# Substitutions in a nanobody against a Peribacillus SRPBCC protein

The starting design is a nanobody that sits against an SRPBCC domain-containing protein from Peribacillus, holding it with two loops, CDR2 and CDR3. All structures and binding effects here are computed, not measured.

Target, possibly one domain of the protein: MMINMPHQIIINASPEKVYEAITTTEGFKGWWTTDAKADPQVGSIAEFGFYNRQAVFQMHIDQLVPGRLVEWTAQHNMPGWKGTKIRFELNSNENGATIVNFNHSGLSLWRVHMR

Starting nanobody: QVQLQESGGGLVQAGGSLRLSCAASGGTFDINAMAWFRQAPGKAREFAAGIDHMLEVTDYEDSVKGRFTISRDNAKNTMYLQMNSLKPEDTAVYYCAALRSLLPRDIRDSDFADYWGKGTQVTVSS

Predicted starting complex, target first:
């Protein structure tokens, strides 16, 4: 059984700034990990290292719509992650902040419970 | 809102052992990493050991590697630090830290920790 992990976040920045933060090397280094390599181009592989590269995430860039959509497919071989999709949908609210609808889909319920 | 409560600190002779516990409560279902930091008198707070459930990593500062063992009981939302072969330089206040994130972050960087406990004193006498 595959499950959907949706979440909504409000960020006090424009959708264009949020998009930059979640698509570029310098963006990711500012909020996620300093061991980041990303090129905002469909078909590229973004890479993120953690704990002195004891864990490395690799994400295929599936879709990019500037200021609106970023979608990845996980490539890294972590139980339950490979082949799952991560999707960020961005919309502005009335105050110019960004509503981020995050969804991680395709997770196996069996693999989520192995921990 | 998540609350972290440390216990198990105390006074111990050099060479002895202590087991620290950190119980997490208050909406803990998406905490993906927890860590112990320690602060010796007059020094900056430093990472000691961490456990990341999402990434399947346990990690240790070099000075405690082989002597300390971190573990987590997810059913109880409790993290433990078994501290063996204690030395006077292990004397510090030990703080529990937790990270709630949809994506992994490296909890070794204290700036990424979302929640902190109040700390428990460990004193190792020579």
């Amino acid at each position: 059984m595959m499950i959907n992990m949706p979440h909504q976040i409000i960020i006090n920045a424009s959708p264009e700034k949020v998009y930059e933060a979640i698509t570029t090397t310098e963006g990711f280094k500012g909020w996620w990990t300093t061991d980041a390599k990303a090129d905002p181009q469909v078909g590229s592989i973004a890479e993120f290292g953690f704990y002195n590269r004891q864990a490395v995430f690799q994400m295929h860039i599936d879709q990019l719509v500037p200021g609106r959509l970023v979608e990845w497919t996980a490539q890294h071989n972590m139980p339950g992650w490979k082949g799952t999709k991560i999707r960020f949908e961005l919309n502005s609210n009335e105050n110019g902040a960004t509503i981020v609808n995050f969804n991680h889909s395709g997770l196996s319920l069996w693999r989520v419970h192995m921990r | 809102q998540v609350q972290l409560q440390e216990s198990g600190g105390g006074l111990v002779q050099a060479g002895g052992s202590l087991r620290l516990s950190c119980a997490a409560s208050g909406g803990t279902f998406d905490i993906n990493a927890m860590a112990w930091f320690r602060q010796a008198p007059g020094k900056a707070r430093e990472f000691a050991a961490g456990i990341d459930h999402m990434l399947e990593v346990t990690d240790y500062e070099d000075s405690v590697k082989g002597r300390f063992t971190i573990s987590r009981d997810n059913a109880k939302n409790t993290m433990y630090l078994q501290m063996n072969s204690l030395k006077p330089e292990d004397t510090a206040v030990y703080y529990c830290a937790a990270l709630r994130s949809l994506l992994p972050r490296d909890i070794r960087d204290s700036d990424f920790a979302d929640y902190w406990g109040k700390g428990t004193q460990v004193t190792v006498s020579s």

Residues are numbered sequentially along each chain, not by an antibody scheme. The binder's CDR2 lies against target Tyr51 and nearby residues, including Gln54, Phe57 and Met78. CDR3 runs from target His7 and Phe102, past the helical Trp31 and Trp32, to the same Tyr51. Each design modifies the best design so far.

## Asp52Phe and Val57Leu

What do two larger CDR2 side chains do? The modelled interface deteriorates, and the nanobody has no reliable placement. Binder Asp52 had hydrogen-bonded to target Tyr51, while Val57 lay against target Tyr51 and Gln54. Phenylalanine cannot make that bond, though either substitution could be responsible.

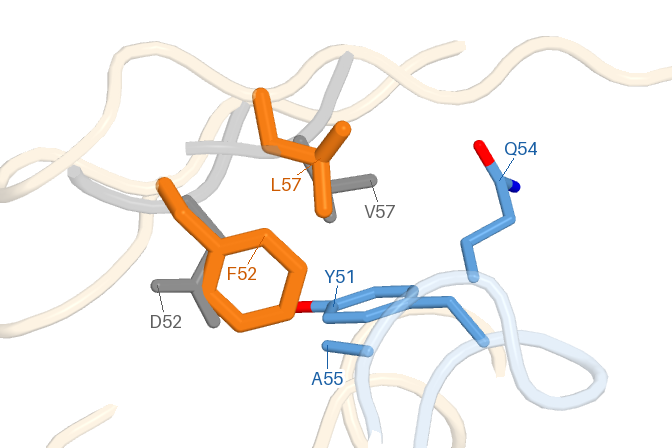
Asp52Phe and Val57Leu, overlaid on the earlier pose near target Tyr51, Gln54 and Ala55, with old side chains gray, new ones orange and target residues blue. These views use one predicted model apiece and draw its polar contacts as dashes; the description keeps to bonds found in a majority of the models.

## Arg105Tyr

How does tyrosine fare at this CDR3 position? It brings a predicted loss and an uncertain pose. Binder Arg105 bonded to target Tyr51 through its backbone, which tyrosine shares, so the contacts do not explain the result.

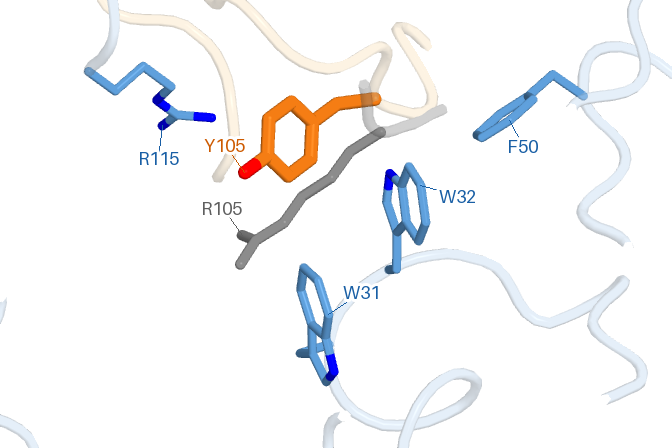
Arg105Tyr near target Trp31, Trp32 and Phe50.

## Asp106Gln

What if this CDR3 aspartate becomes a longer, neutral residue? A weaker binder is expected, with no settled position. Binder Asp106 rested against target Tyr51 and hydrogen-bonded to its backbone. Glutamine may reach too far to keep that geometry.

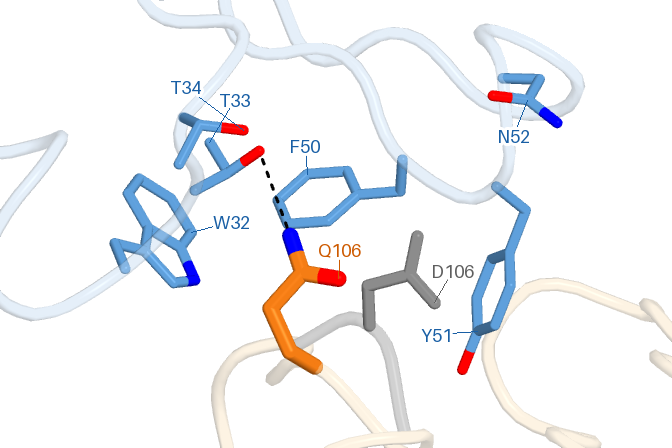
Asp106Gln near target Phe50, Tyr51 and Asn52.

## Leu103Tyr and Arg108Leu

What comes of changing CDR3 in two places? The result is a predicted loss, and the model cannot place the nanobody reliably. Binder Leu103 nestled among target Trp31, Trp32 and Phe102, and Arg108 leaned on target Tyr51. Tyrosine may crowd the aromatic cluster, but the two effects cannot be separated.

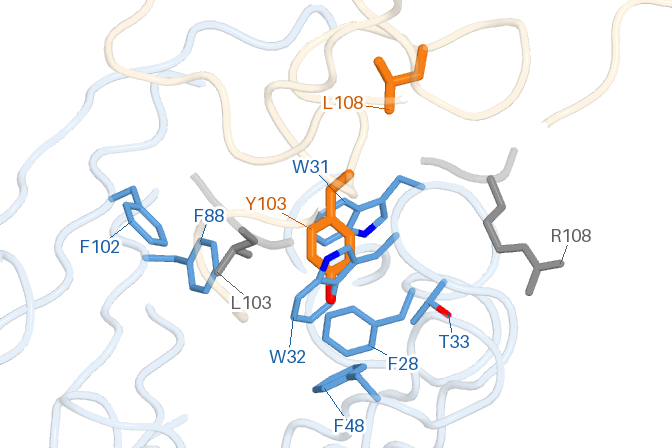
Leu103Tyr and Arg108Leu, overlaid on the earlier pose near target Trp31, Trp32 and Phe102.

## Leu102Pro

What does proline do in CDR3? The modelled interface improves greatly, making this the best design so far. Binder Pro102 touches target His7 and Phe102, just as leucine did. With the partners unchanged, one possible explanation is that proline's ring restrains the loop in a shape that suits the target.

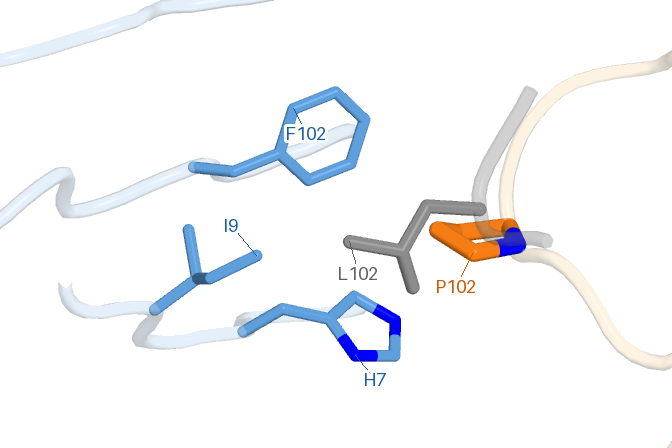
Leu102Pro beside target His7, Ile9 and Phe102.

## Leu55Val and Arg105Tyr

How do these substitutions fare on the Pro102 design? Together they give a large predicted loss. Binder Val55 keeps leucine's contacts with target Tyr51, Ala55, Phe57 and Met78 but misses Phe50. Tyr105 keeps the backbone bond to target Tyr51 and adds contact with target Trp32.

The pose also shifts. Binder Asp59 trades its bond to target Gln54 for contact with Tyr51, Leu103 leaves target Trp31, and Asp106 loses its bond to the target backbone. Those losses may outweigh the new contacts.

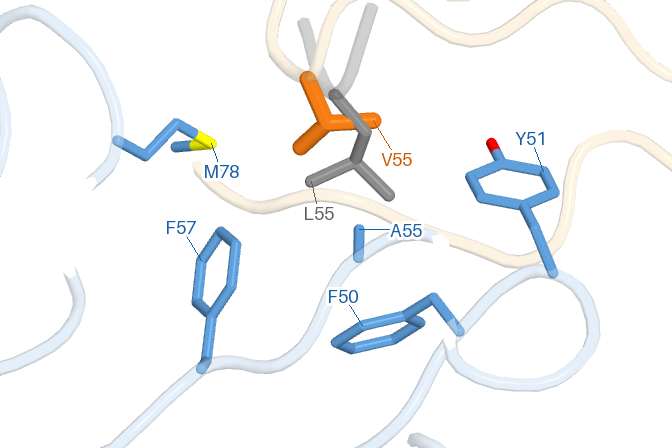
Leu55Val among target Phe50, Tyr51, Ala55, Phe57 and Met78.

## Glu56Leu and Pro104Met

What follows from a hydrophobic replacement in each loop? The modelled interface deteriorates sharply, leaving no dependable pose. Binder Glu56 only grazed target Pro79, but Pro104 sat against target Trp32, Phe50 and Phe57, with a backbone hydrogen bond to Trp32. Losing that rigid, well-surrounded ring seems the likelier cause, though it is not tested alone.

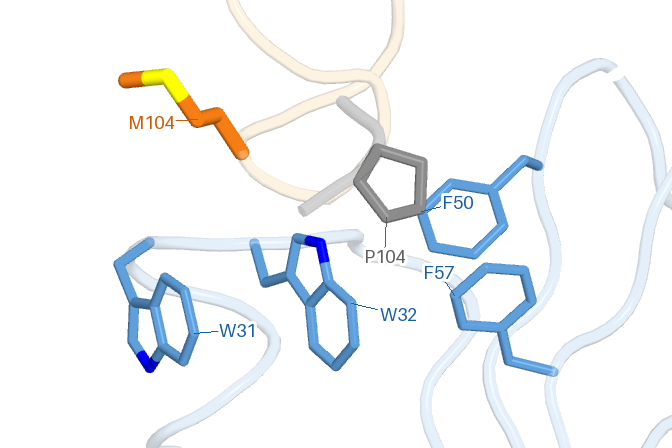
Pro104Met, overlaid on the earlier pose among target Trp31, Trp32, Phe50 and Phe57.

## Leu103Met and Asp106Tyr

How does CDR3 respond to methionine and tyrosine? A much weaker binder is expected, and its placement is uncertain. Methionine replaces the branched leucine against target Trp31, Trp32 and Phe102 with a more flexible chain. Tyrosine puts a bulky ring where aspartate bonded to the backbone of target Tyr51. Either could disturb the fit.

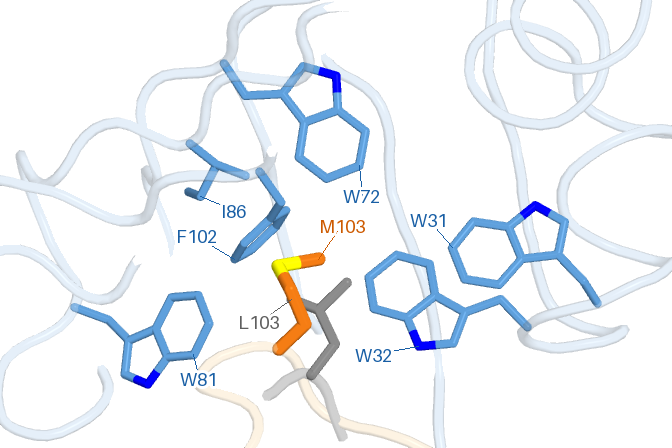
Leu103Met near target Trp31, Trp32 and Phe102.

## Arg105Tyr and Phe112Asn

What happens when one CDR3 position gains a ring and another loses one? This is a predicted gain, and the pair is carried forward with Pro102. Binder Tyr105 keeps the backbone bond to target Tyr51 and lies against target Trp31 and Trp32. Phe112 had by now only brushed those tryptophans, and Asn112 makes no lasting target contact.

Removing one ring may make room for the other. That would fit tyrosine's earlier losses with Phe112 present, but neither substitution can be credited alone.

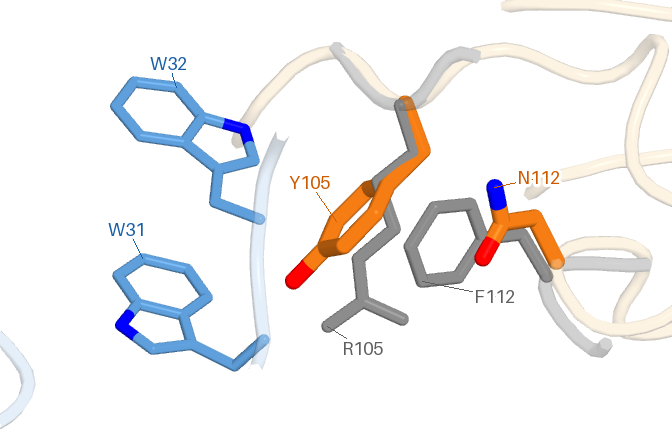
Arg105Tyr and Phe112Asn near target Trp31 and Trp32.

## Leu55Asn and Arg108His

What do asparagine in CDR2 and histidine in CDR3 bring? The predicted loss is large, with no clear binding position. Binder Leu55 occupied a largely hydrophobic patch including target Phe50, Phe57 and Met78, probably poor surroundings for an amide. Arg108 touched target Tyr51 and, at this stage, hydrogen-bonded to target Asn52, so both changes put contacts at risk.

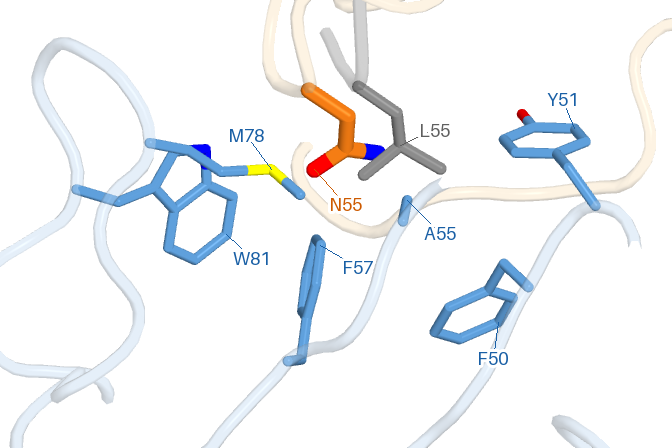
Leu55Asn near target Phe50, Tyr51, Phe57 and Met78.

## Asp30Ser and Leu55Val

How do smaller side chains in CDR1 and CDR2 fare? The modelled interface improves, and both join the best design so far. Binder Asp30 skimmed target Met5 and His7, while Ser30 has no stable contact. Val55 again gives up target Phe50 but keeps Tyr51, Ala55, Phe57 and Met78.

These contacts do not explain the gain. Val55 and Tyr105 lost together earlier, so their effect appears to depend on the surrounding sequence, which now includes Ser30 and Asn112.

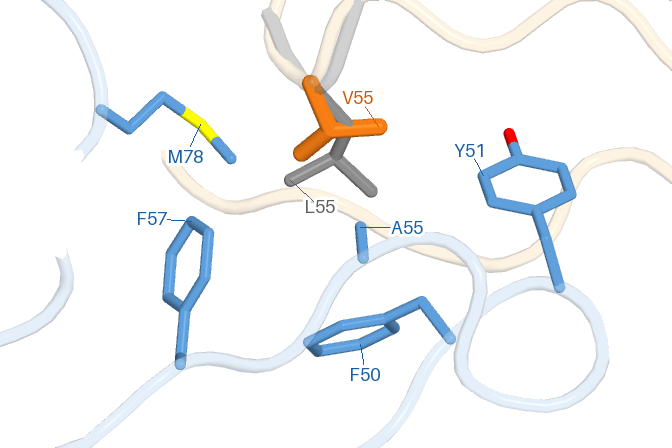
Leu55Val beside target Phe50, Tyr51, Ala55, Phe57 and Met78.

## Glu56Ile and Ile107Trp

What do isoleucine and tryptophan do here? This design is expected to bind far more weakly, and its pose is unresolved. Binder Glu56 lay at the fringe near target Pro79, whereas Ile107 pressed against target Tyr51 and made a backbone hydrogen bond with it. Tryptophan's bulk may disrupt that close approach, though Ile56 could contribute.

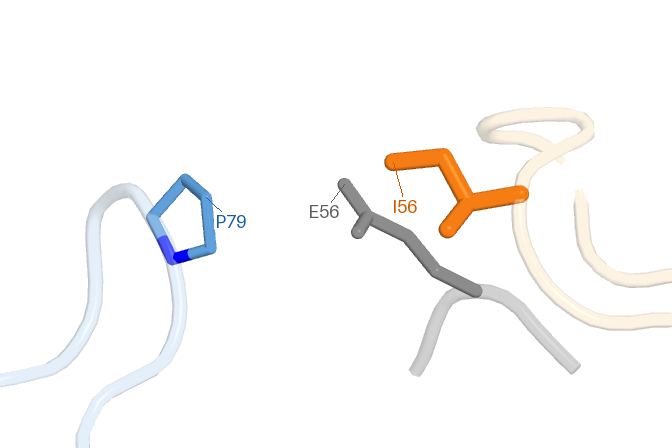
Glu56Ile, overlaid on the earlier pose near target Pro79.

## Asp52Gly and Val55Ile

What if CDR2 loses one side chain and enlarges another? The modelled interface deteriorates badly, with no trustworthy placement. Glycine removes the binder carboxylate that bonded to target Tyr51. Isoleucine is a modest change against target Ala55, Phe57 and Met78, where both leucine and valine have fitted, so suspicion leans toward the glycine.

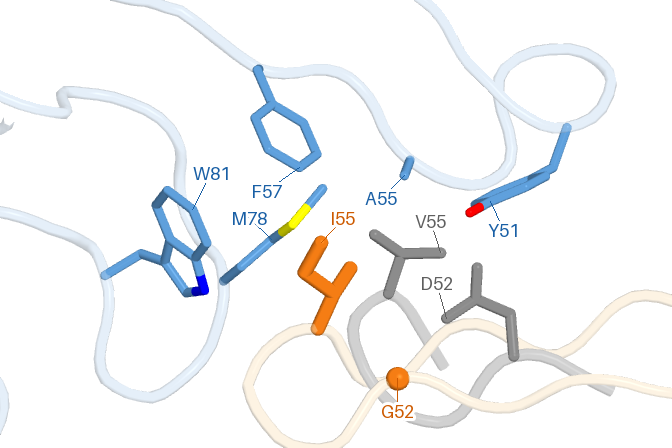
Asp52Gly and Val55Ile near target Tyr51, Ala55, Phe57 and Met78.

## Arg108His

What does this histidine do by itself? It produces a large predicted loss and leaves the pose in doubt. Binder Arg108 lay along target Tyr51 and bonded to target Asn52, and the shorter, usually neutral histidine probably cannot do both. This substitution could therefore account for the earlier loss with Leu55Asn.

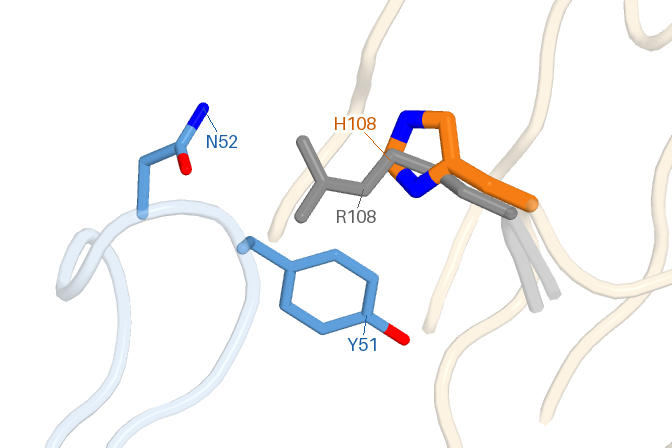
Arg108His beside target Tyr51 and Asn52.

## Asp106Gln and Ile107Trp

How do these CDR3 neighbors fare when changed together? A far weaker binder is predicted, without a reliable pose. Both original residues touched and hydrogen-bonded to target Tyr51. Glutamine already lost on its own, so this says little more about tryptophan.

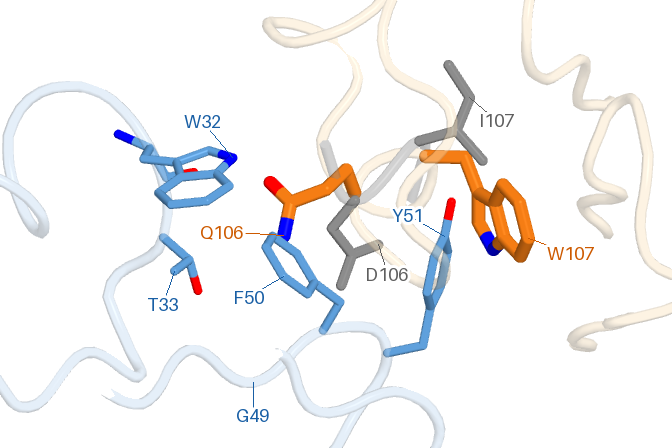
Asp106Gln and Ile107Trp, overlaid on the earlier pose near target Trp32, Phe50 and Tyr51.

## Pro102Phe and Asp106Ser

What comes of phenylalanine and serine in CDR3? The modelled interface deteriorates greatly. The binder's new phenylalanine keeps target His7 and Phe102 and adds Ile9, while Ser106 preserves aspartate's contacts with target Tyr51. Binder Asp59 gains contact with that tyrosine, but Arg108 loses both target Tyr51 and Asn52. The added contacts may not make up for losing arginine's hold and proline's restraint.

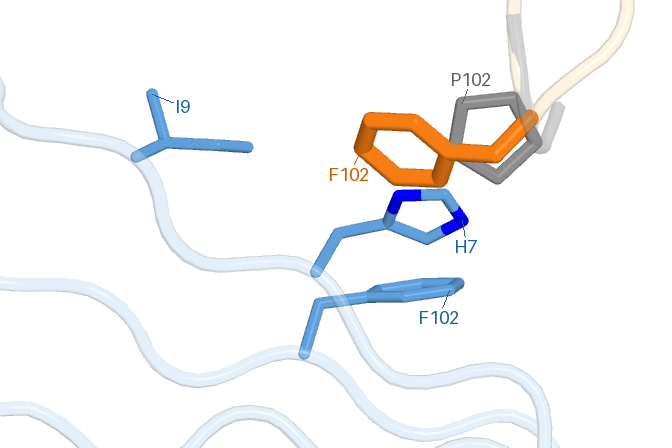
Pro102Phe beside target His7, Ile9 and Phe102.

## Leu103Phe

How does a ring fare at this CDR3 position? The predicted loss is large. Binder Phe103 keeps target Trp32 and Phe102 but loses Trp31. The pose shifts, and binder Val55 parts from target Met78. Although the site is aromatic, it seems to suit leucine's shape, consistent with the losses in designs carrying tyrosine or methionine.

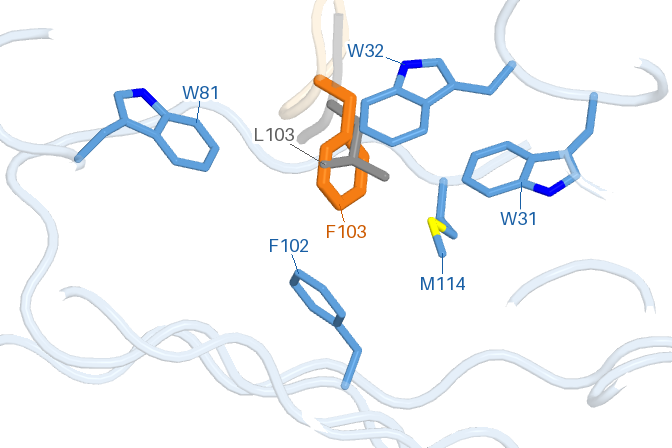
Leu103Phe among target Trp31, Trp32, Trp81 and Phe102.

## Pro102Leu and Asp106Ala

What happens when leucine returns alongside an alanine? A much weaker binder is expected, with no convincing placement. Leucine undoes the earlier favorable change against target His7 and Phe102, and alanine has no side-chain group to bond to the backbone of target Tyr51. Both probably contribute.

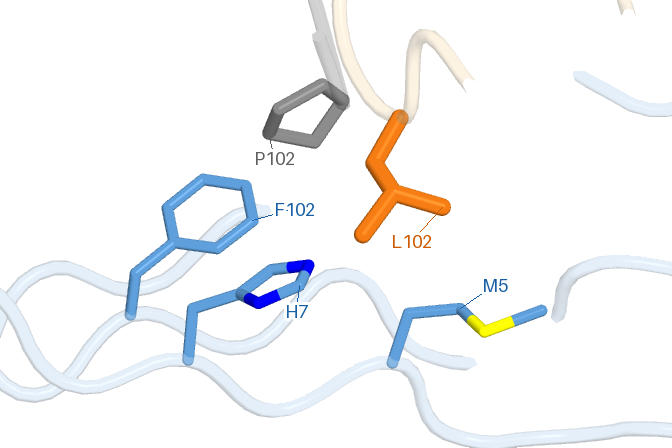
Pro102Leu near target Met5, His7 and Phe102.

## What the target wants

The best design overall carries Asp30Ser, Leu55Val, Leu102Pro, Arg105Tyr and Phe112Asn. Its modelled interface is confidently placed and much improved over the start.

Final nanobody: QVQLQESGGGLVQAGGSLRLSCAASGGTFSINAMAWFRQAPGKAREFAAGIDHMVEVTDYEDSVKGRFTISRDNAKNTMYLQMNSLKPEDTAVYYCAALRSPLPYDIRDSDNADYWGKGTQVTVSS

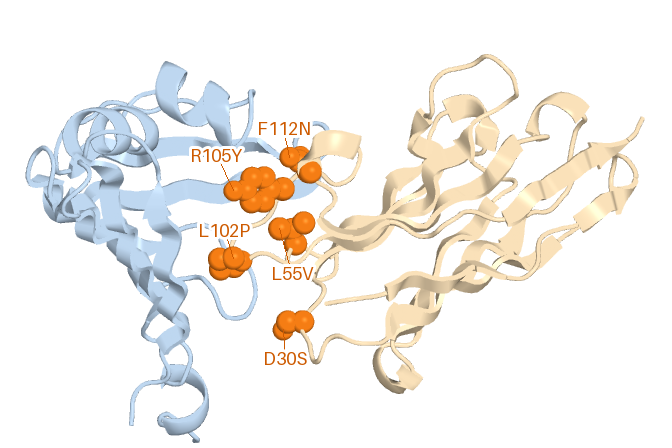
The final complex, with the target pale blue, the binder pale orange and side chains that differ from the start as orange spheres.

The predictions favor a binder that surrounds target Tyr51. Binder Asp52 and Asp106 supply short hydrogen-bonding side chains, Ile107 lies close against it, and the long Arg108 also reaches target Asn52. In CDR2, Val57 and Asp59 meet target Gln54, Met54 touches target Trp81, and an aliphatic residue at position 55 covers target Phe57 and Met78.

Against the target's aromatic surface, the predictions favor compact, nonpolar CDR3 residues: Pro102, which gives the only gain traced to a single substitution, followed by Leu103 and Pro104. Tyr105 against target Trp31 and Trp32 is favored only in designs that also carry Asn112.

The changes to avoid, on these predictions, are a ring at binder position 103, glutamine at 106 and histidine at 108. Replacing Asp52, Pro104 or Ile107 also looks risky, though that evidence comes only from paired substitutions.